# Substitutions in a minibinder against a reverse transcriptase domain-containing protein

The target is a reverse transcriptase domain-containing protein from Tetrapoda.

Target sequence: IIYSLKKNQSEELSRIEVSLEEVLEQIEKLNVNKSPGPDGIHPRVLKELKWEIAELLSVVCNLSFKSATVPNDWKGANVTPIFKKGFRGDPGNYRPVSLTSVPGKLVETIVKNKIVNHVEEHNLLDKSQHGFCKGKSCLTNLLEFFEGVNKHADKGDPVDIVYLDFQKAFDKVPHQRLLCKLHGHGIRGKVHSWIENWLKDRKQRVGINGKFSEWRGVTSGVPQGSVLGPILFNLFINDLEKGVSSEVVKFADDTKLFRIVKAEADCEGLQEDLTKQ

Starting binder: SPDLLDLPPDEKYDRWVGPGVGDLPFDRFYRNIQELHEIMERYGYESDVRRLEDEDGIPYVHVRHRIRPGSRISEEERRRLRRELREFLLEKFF

Modelled complex:
Amino acid sequence: IIYSLKKNQSEELSRIEVSLEEVLEQIEKLNVNKSPGPDGIHPRVLKELKWEIAELLSVVCNLSFKSATVPNDWKGANVTPIFKKGFRGDPGNYRPVSLTSVPGKLVETIVKNKIVNHVEEHNLLDKSQHGFCKGKSCLTNLLEFFEGVNKHADKGDPVDIVYLDFQKAFDKVPHQRLLCKLHGHGIRGKVHSWIENWLKDRKQRVGINGKFSEWRGVTSGVPQGSVLGPILFNLFINDLEKGVSSEVVKFADDTKLFRIVKAEADCEGLQEDLTKQ
Amino acid sequence: SPDLLDLPPDEKYDRWVGPGVGDLPFDRFYRNIQELHEIMERYGYESDVRRLEDEDGIPYVHVRHRIRPGSRISEEERRRLRRELREFLLEKFF
């Protein structure tokens, strides 16, 4: 009976509680050189006052989890353009840096860790995914992919390739489809509702040197620059391969997330699934 | 066109972050994929590059890639192609 009860423990993540110790640990890990978000709360302030703030923050976090309601102050982003190279009048030559609430990111980290533990405990992530690529390993993987594509093409058969820019795709992720996939991965109950609330009523503005645009609503997508965004997006795309008979290469790093899907020669099914939709 | 950073903040948002800017970054990705395949076309391949959207409105690029009939690529040409692809990817994607 005891073994049966332990084996009947929920295979789902339906609630989260945070301890004072967990909050203290996350405050200690803050990078004091990072910029504050729209709430103006600097990570140095949190770290220097960790003993005074940690209990209050743990109470706020647990109230948020119980009510499945994210404070509005954690839903704003100040987006700063960073020039890359080329013509400075071309918007495409700028990367965004999205600055959100530091306390909000801390709570996202706690939620992320619970989700990661749940996913790993139940082996829910695609094991063929080699994780996020960094620097030279991403480049080497891409070169090997193209060499493989060309070797297949050399045999005389066409190869269908699908390129996704996951950095751009973050803005377009349909929230209801994401929430459905989270439910399918065992994320349920108050955690599911908390994430639903975390996704909605978000706003952003452009800012540089203290001058800001008006606030604008964000109605779709996964918040770029968030702590939760990457894991939620990984879960969103986790089962994409199940309907595809081609090799899939997944890449993500700090500055780029993109995916290349290689279709086998004469894959009418893949093209039919992608192009007719 | 003036430097993007010199624009008034709301115009900066409209030009860079708003709905039109969202389309502009994907247009850059699409052009980069076109250029990538143009490199391979110099080595005897041909590519049909198309911009499409899935059922959720997520844009993607589809390429049908093949070797031109009668074309072959030598080992020296493969090494040269790898080098050109490496340089292009570093410049445009990293």

Every structure and binding effect described here is predicted by computation rather than measured.

## E53V+I73N+R86E+F93A

In the starting binder, our first template, R86 rests against target L139 and L143, and I73 grazes target D154. E53 and F93 have no lasting partner.

Predicted binding is unchanged, so the template stays. E86 retains target L143 and A93 meets target K256, suggesting that these positions tolerate change.

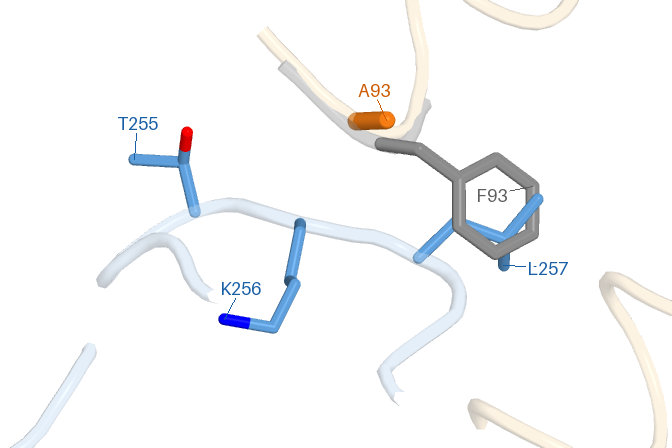
F93A near target T255, K256 and L257, with the old side chain gray, the new one orange and target residues blue. Only one of the repeated predictions is pictured each time, with dashes for its possible hydrogen bonds; the text counts only contacts that most of the models share.

## K12I+P25R

K12, in the binder's first helix, lies against target V206. P25, in the second, makes no consistent contact.

Predicted binding is much stronger, and this candidate becomes the template. I12 still touches target V206, while R25 finds no steady partner. Isoleucine probably suits a nonpolar neighbor better than lysine does, and removing proline may help the helix, but neither effect is isolated.

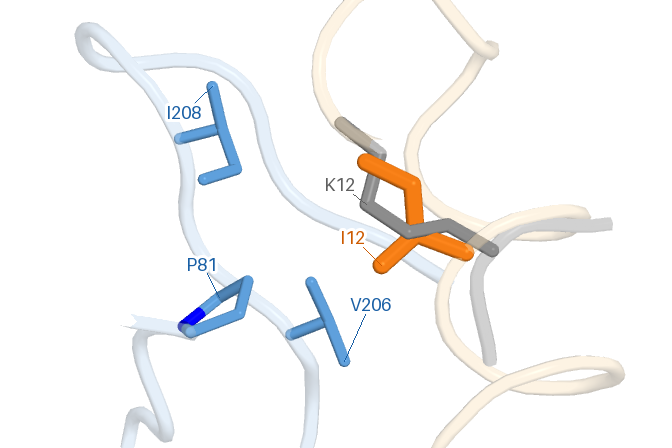
K12I beside target P81, V206 and I208.

## D3Y+H65F+R78S+L85V

Binder D3 and R78 form salt bridges with target R88 and D154, respectively. H65 hydrogen-bonds to target N150, and L85 skims target L143 and F146.

The combination is predicted to be harmless but is not adopted. Both bridges and the hydrogen bond disappear, perhaps offset by F65 fitting against target V149, N150 and A153.

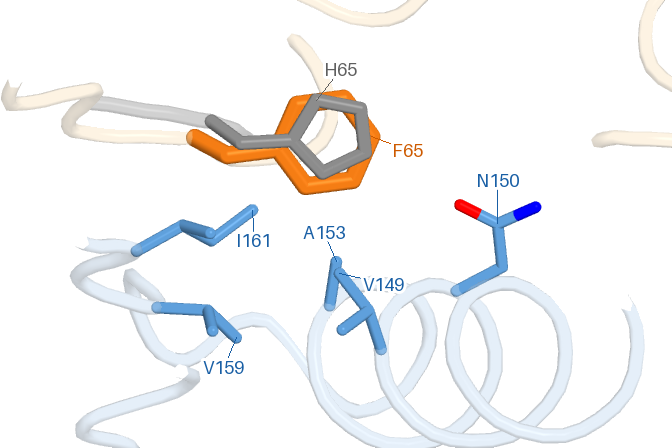
H65F beside target V149, N150 and A153.

## I67R+R82N

I67, on the binder's second strand, touches target A153 and D154. R82, in the third helix, pairs with target E147.

Predicted affinity holds level, and the template stays. R67 gains a salt bridge to target D154 while N82 gives one up, so the changes may cancel.

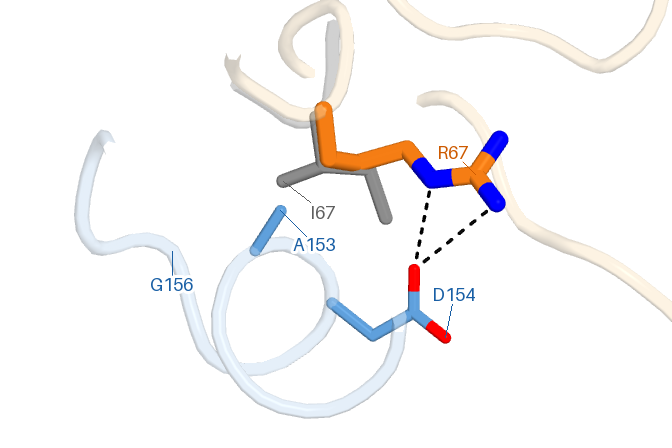
I67R near target A153 and D154.

## D54H+D56A

Binder D54 has no regular partner, whereas loop residue D56 touches target P174 and pairs with target R177.

With predicted binding about the same, neither substitution is kept. A56 loses the salt bridge and H54 reaches target L240, so the bridge seems dispensable or replaceable.

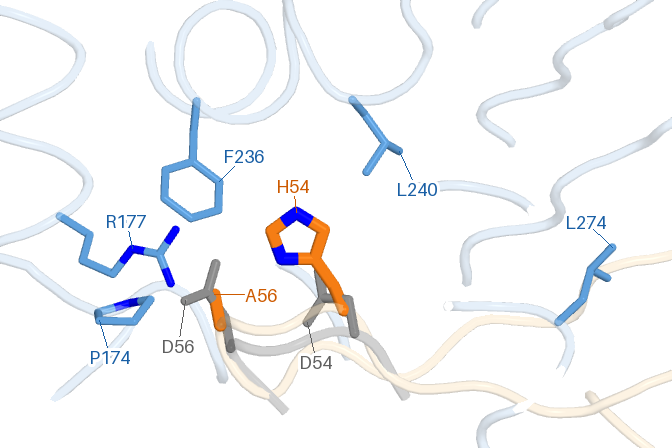
D54H+D56A near target P174, R177 and L240.

## R15K+W16L+M40E+I67R

W16, in the binder's first helix, covers a broad target patch including V79, P81, Y94 and P96, while R15 grazes target P91. M40 lies against target F146, and I67 against target A153 and D154.

Predicted affinity is higher, and all four substitutions enter the template. L16 keeps only target P81 and P96, and K15 settles against target P91. E40 hydrogen-bonds to target N150, and R67 pairs with target D154. These polar contacts may outweigh the lost packing, although no substitution can be credited alone.

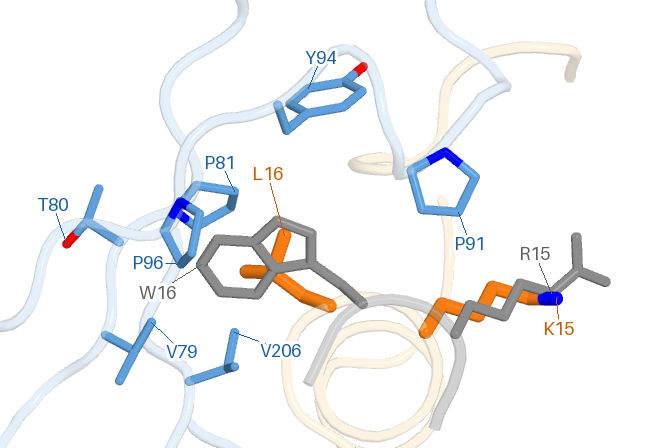
R15K+W16L near target P81, P91, Y94 and P96.

## P9W+I33Y+H37F+E40Y

Binder P9 sits against target K211, F212 and S213. In the second helix, I33 touches target Y163, H37 hydrogen-bonds to it, and E40 bonds to target N150.

Predicted binding is much weaker, so the template stands. Y40 keeps its bond, but Y33 and F37 largely withdraw from target Y163. W9 spreads onto target V206 and I208, while binder D3 and L4 lose their bonds to target R88. The added bulk may shift the binder's seating.

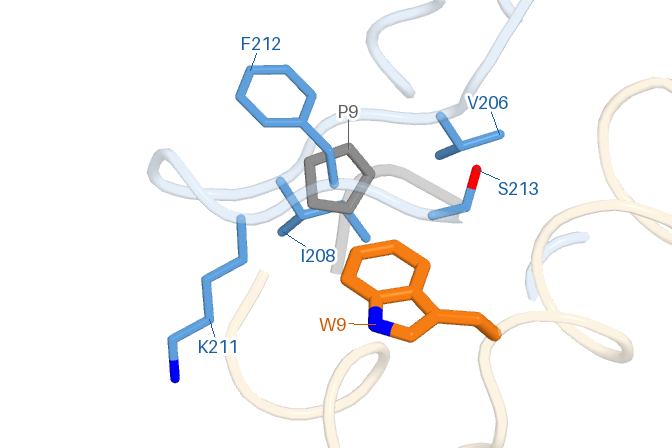
P9W near target V206, I208 and F212, with the old binder laid onto the new pose.

## L4H+E55D+I58N+Y60L

L4, in the binder's opening loop, touches target P91 and Y94 and shares a backbone hydrogen bond with target R88. E55 pairs with target R177, I58 contacts target A169, K172 and F236, and Y60 meets target V162.

This set is predicted to be harmful and is dropped. L60 stays engaged, but H4, D55 and N58 make little or no contact. Polar replacements at the hydrophobic positions 4 and 58 are a plausible cause.

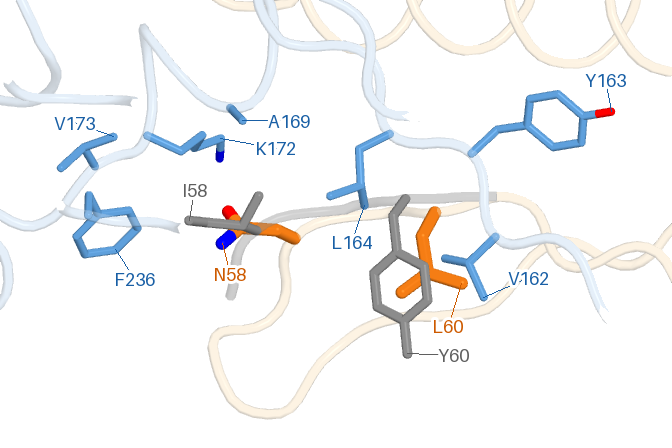
I58N+Y60L near target V162, A169, K172 and F236.

## P2R+L4F

Binder P2 and L4 make backbone hydrogen bonds to target G89 and R88, respectively.

Predicted affinity is similar, leaving the template in place. R2 loses its bond, whereas F4 keeps its own and lies against target G89, P91 and Y94. A larger hydrophobic residue apparently fits here.

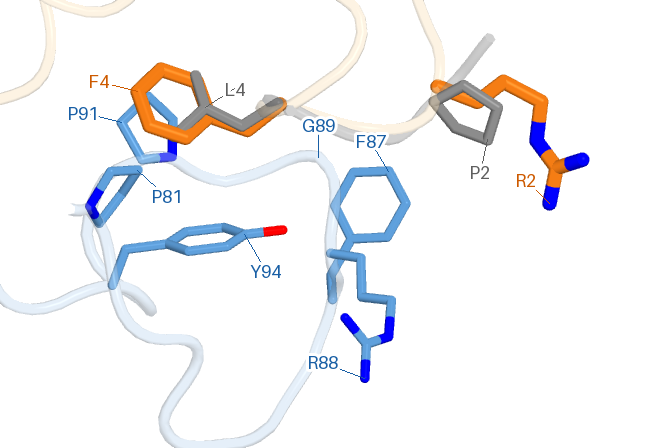
P2R+L4F beside target R88, G89, P91 and Y94.

## L16I+E55V

Binder L16 touches target P81 and P96, and E55 pairs with target R177.

The substitutions are predicted to be harmless but are not retained. I16 trades target P96 for V206, another nonpolar partner. V55 loses the salt bridge, which probably contributes little.

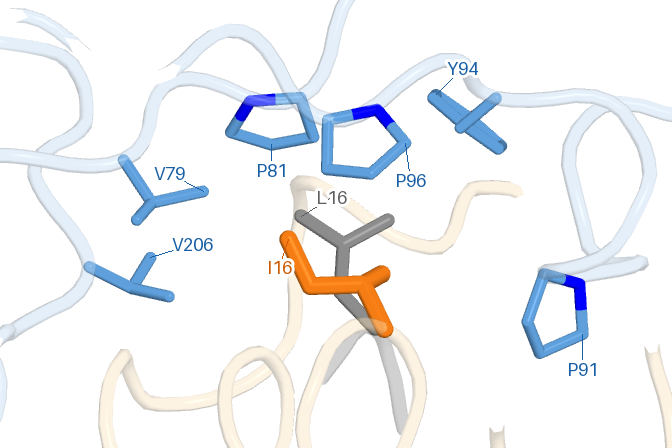
L16I among target P81, P96 and V206.

## D10N+H65M

Binder D10 pairs with target R216 but sits near the like-charged target E214. H65 contacts target V149 and N150.

Predicted binding shows no clear change, and the template stays. N10 removes both an attraction and a repulsion, which may balance. M65 keeps only the backbone bond to target V159, suggesting that this side chain matters little.

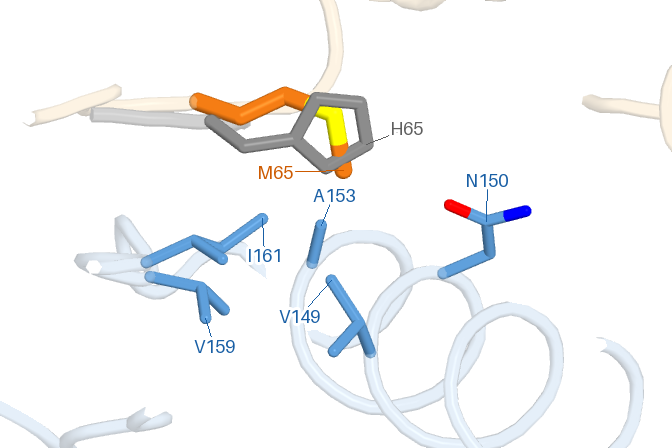
H65M near target V149, N150 and V159.

## L16V+L36M

Binder L16 rests on target P81 and P96, and L36 on target F146.

This candidate matches the template in predicted affinity and does not replace it. V16 retains both prolines, and M36 adds target Y163 as binder H37 stops packing there. Similar hydrophobic residues seem interchangeable at these sites.

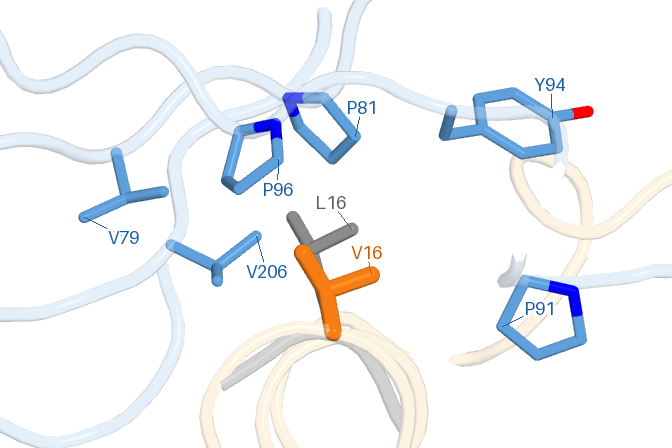
L16V beside target P81 and P96.

## L16K+R25T+V61F+R64Q

Binder L16 contacts target P81 and P96, and in this template R25 bonds to the backbone of target Y94. V61 pairs its backbone with target Y163, and R64 forms a salt bridge with target D160.

Predicted affinity is much lower, and the candidate is discarded. F61 preserves the pairing, but T25 and Q64 largely disengage. K16 gains hydrogen bonds to the target backbone, yet its charge may be costly in this mostly nonpolar patch.

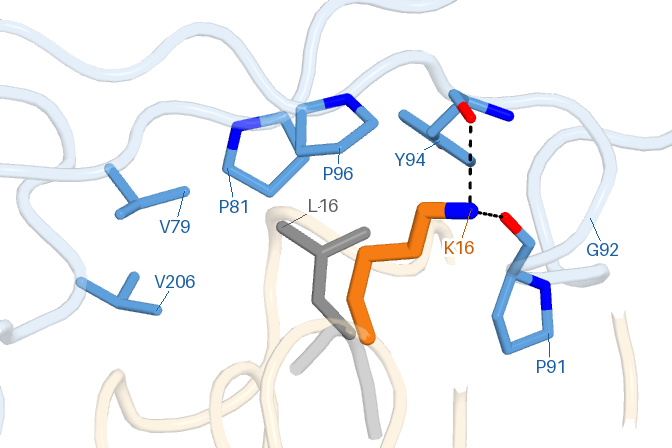
L16K among target P81, P91, Y94 and P96.

## L4F+R86E

Binder L4 lies against target P91 and Y94, and R86 against target L139 and L143.

The pair is predicted to be harmless, and the template remains. F4 adds target G89, while E86 touches both leucines. Position 86 probably contributes through its carbon chain more than its charge.

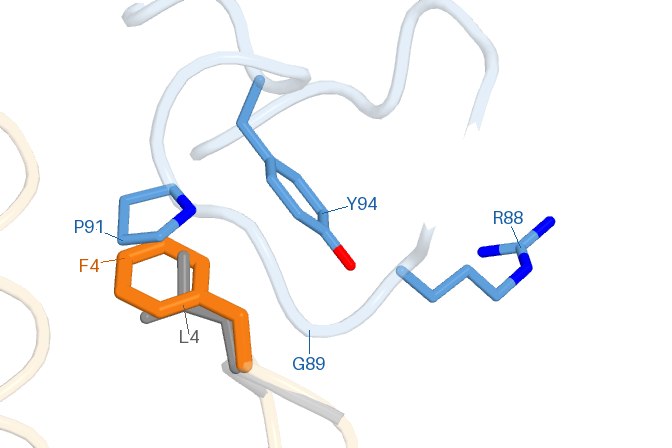
L4F near target G89, P91 and Y94.

## I12F+Y13I

Binder I12 touches target V206. Y13 hydrogen-bonds to target Q204 and lies along target R205, V206 and R216.

The candidate is set aside because predicted binding is much weaker. F12 moves to target P81, Y94 and I208, I13 loses target Q204, and binder D10 loses its bridge to target R216. The missing tyrosine ring and hydroxyl may be responsible, though bulk at position 12 could contribute.

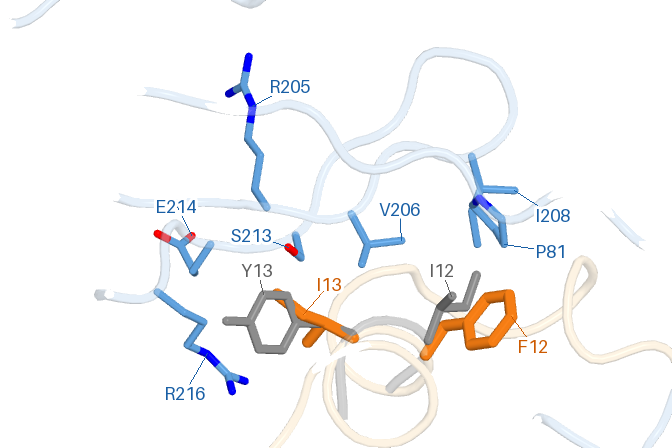
I12F+Y13I near target P81, R205, V206 and R216.

## L4D+Y13I+G22S+E40Y

Binder L4 bonds to the backbone of target R88, Y13 to target Q204, and E40 to target N150. G22 only brushes target K168.

Together these are predicted to be very harmful, and none is kept. D4 gains a salt bridge to target R88, S22 bonds to target K168, and Y40 adds target F146. These gains apparently cannot replace the backbone bond and nonpolar packing of L4, or the hydrogen bond of Y13.

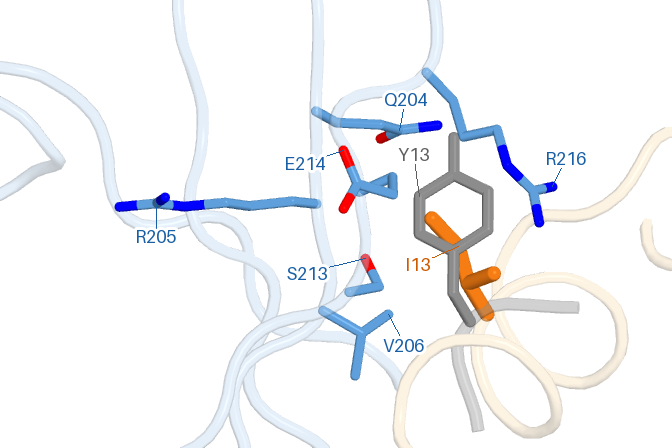
Y13I beside target Q204, R205, V206 and R216.

## What this target wants from a binder

The best design carries K12I+R15K+W16L+P25R+M40E+I67R. Its predicted binding is much stronger than the starting binder's, and its interface is modelled with confidence.

Final sequence: SPDLLDLPPDEIYDKLVGPGVGDLRFDRFYRNIQELHEIEERYGYESDVRRLEDEDGIPYVHVRHRRRPGSRISEEERRRLRRELREFLLEKFF

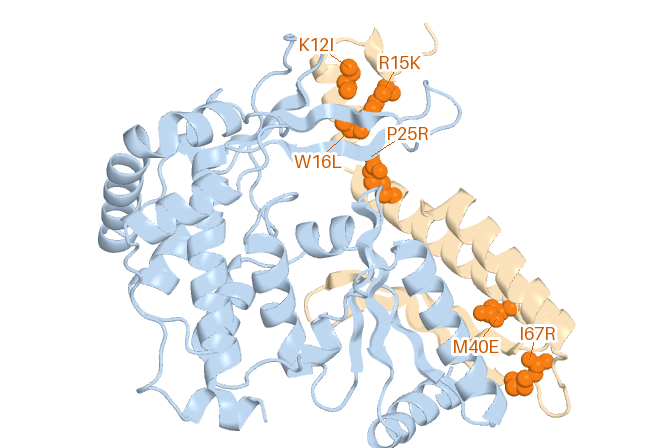
The final complex, with the target pale blue, the binder pale orange and substituted side chains as orange spheres.

The predictions favor a binder whose second strand pairs with target V159, I161 and Y163 through backbone positions 65, 63 and 61. Around it, binder F29, I33 and H37 meet target Y163, while L36, L89, L90 and F94 cover the nonpolar target surface at L139, L142 and F146. Several of these binder positions are never varied.

Elsewhere on the binder, they favor leucine or phenylalanine at 4, isoleucine at 12 and 58, tyrosine at 13, and leucine, isoleucine or valine at 16. K15, R25, E40 and R67 accompany higher predicted affinity, while the salt bridges from positions 55 and 56 each appear optional.

The predictions disfavor polar or charged residues at 4, 16 and 58, isoleucine at 13, and large aromatics introduced together at 9, 33, 37 and 40. Because every candidate combines substitutions, each of these preferences remains an inference.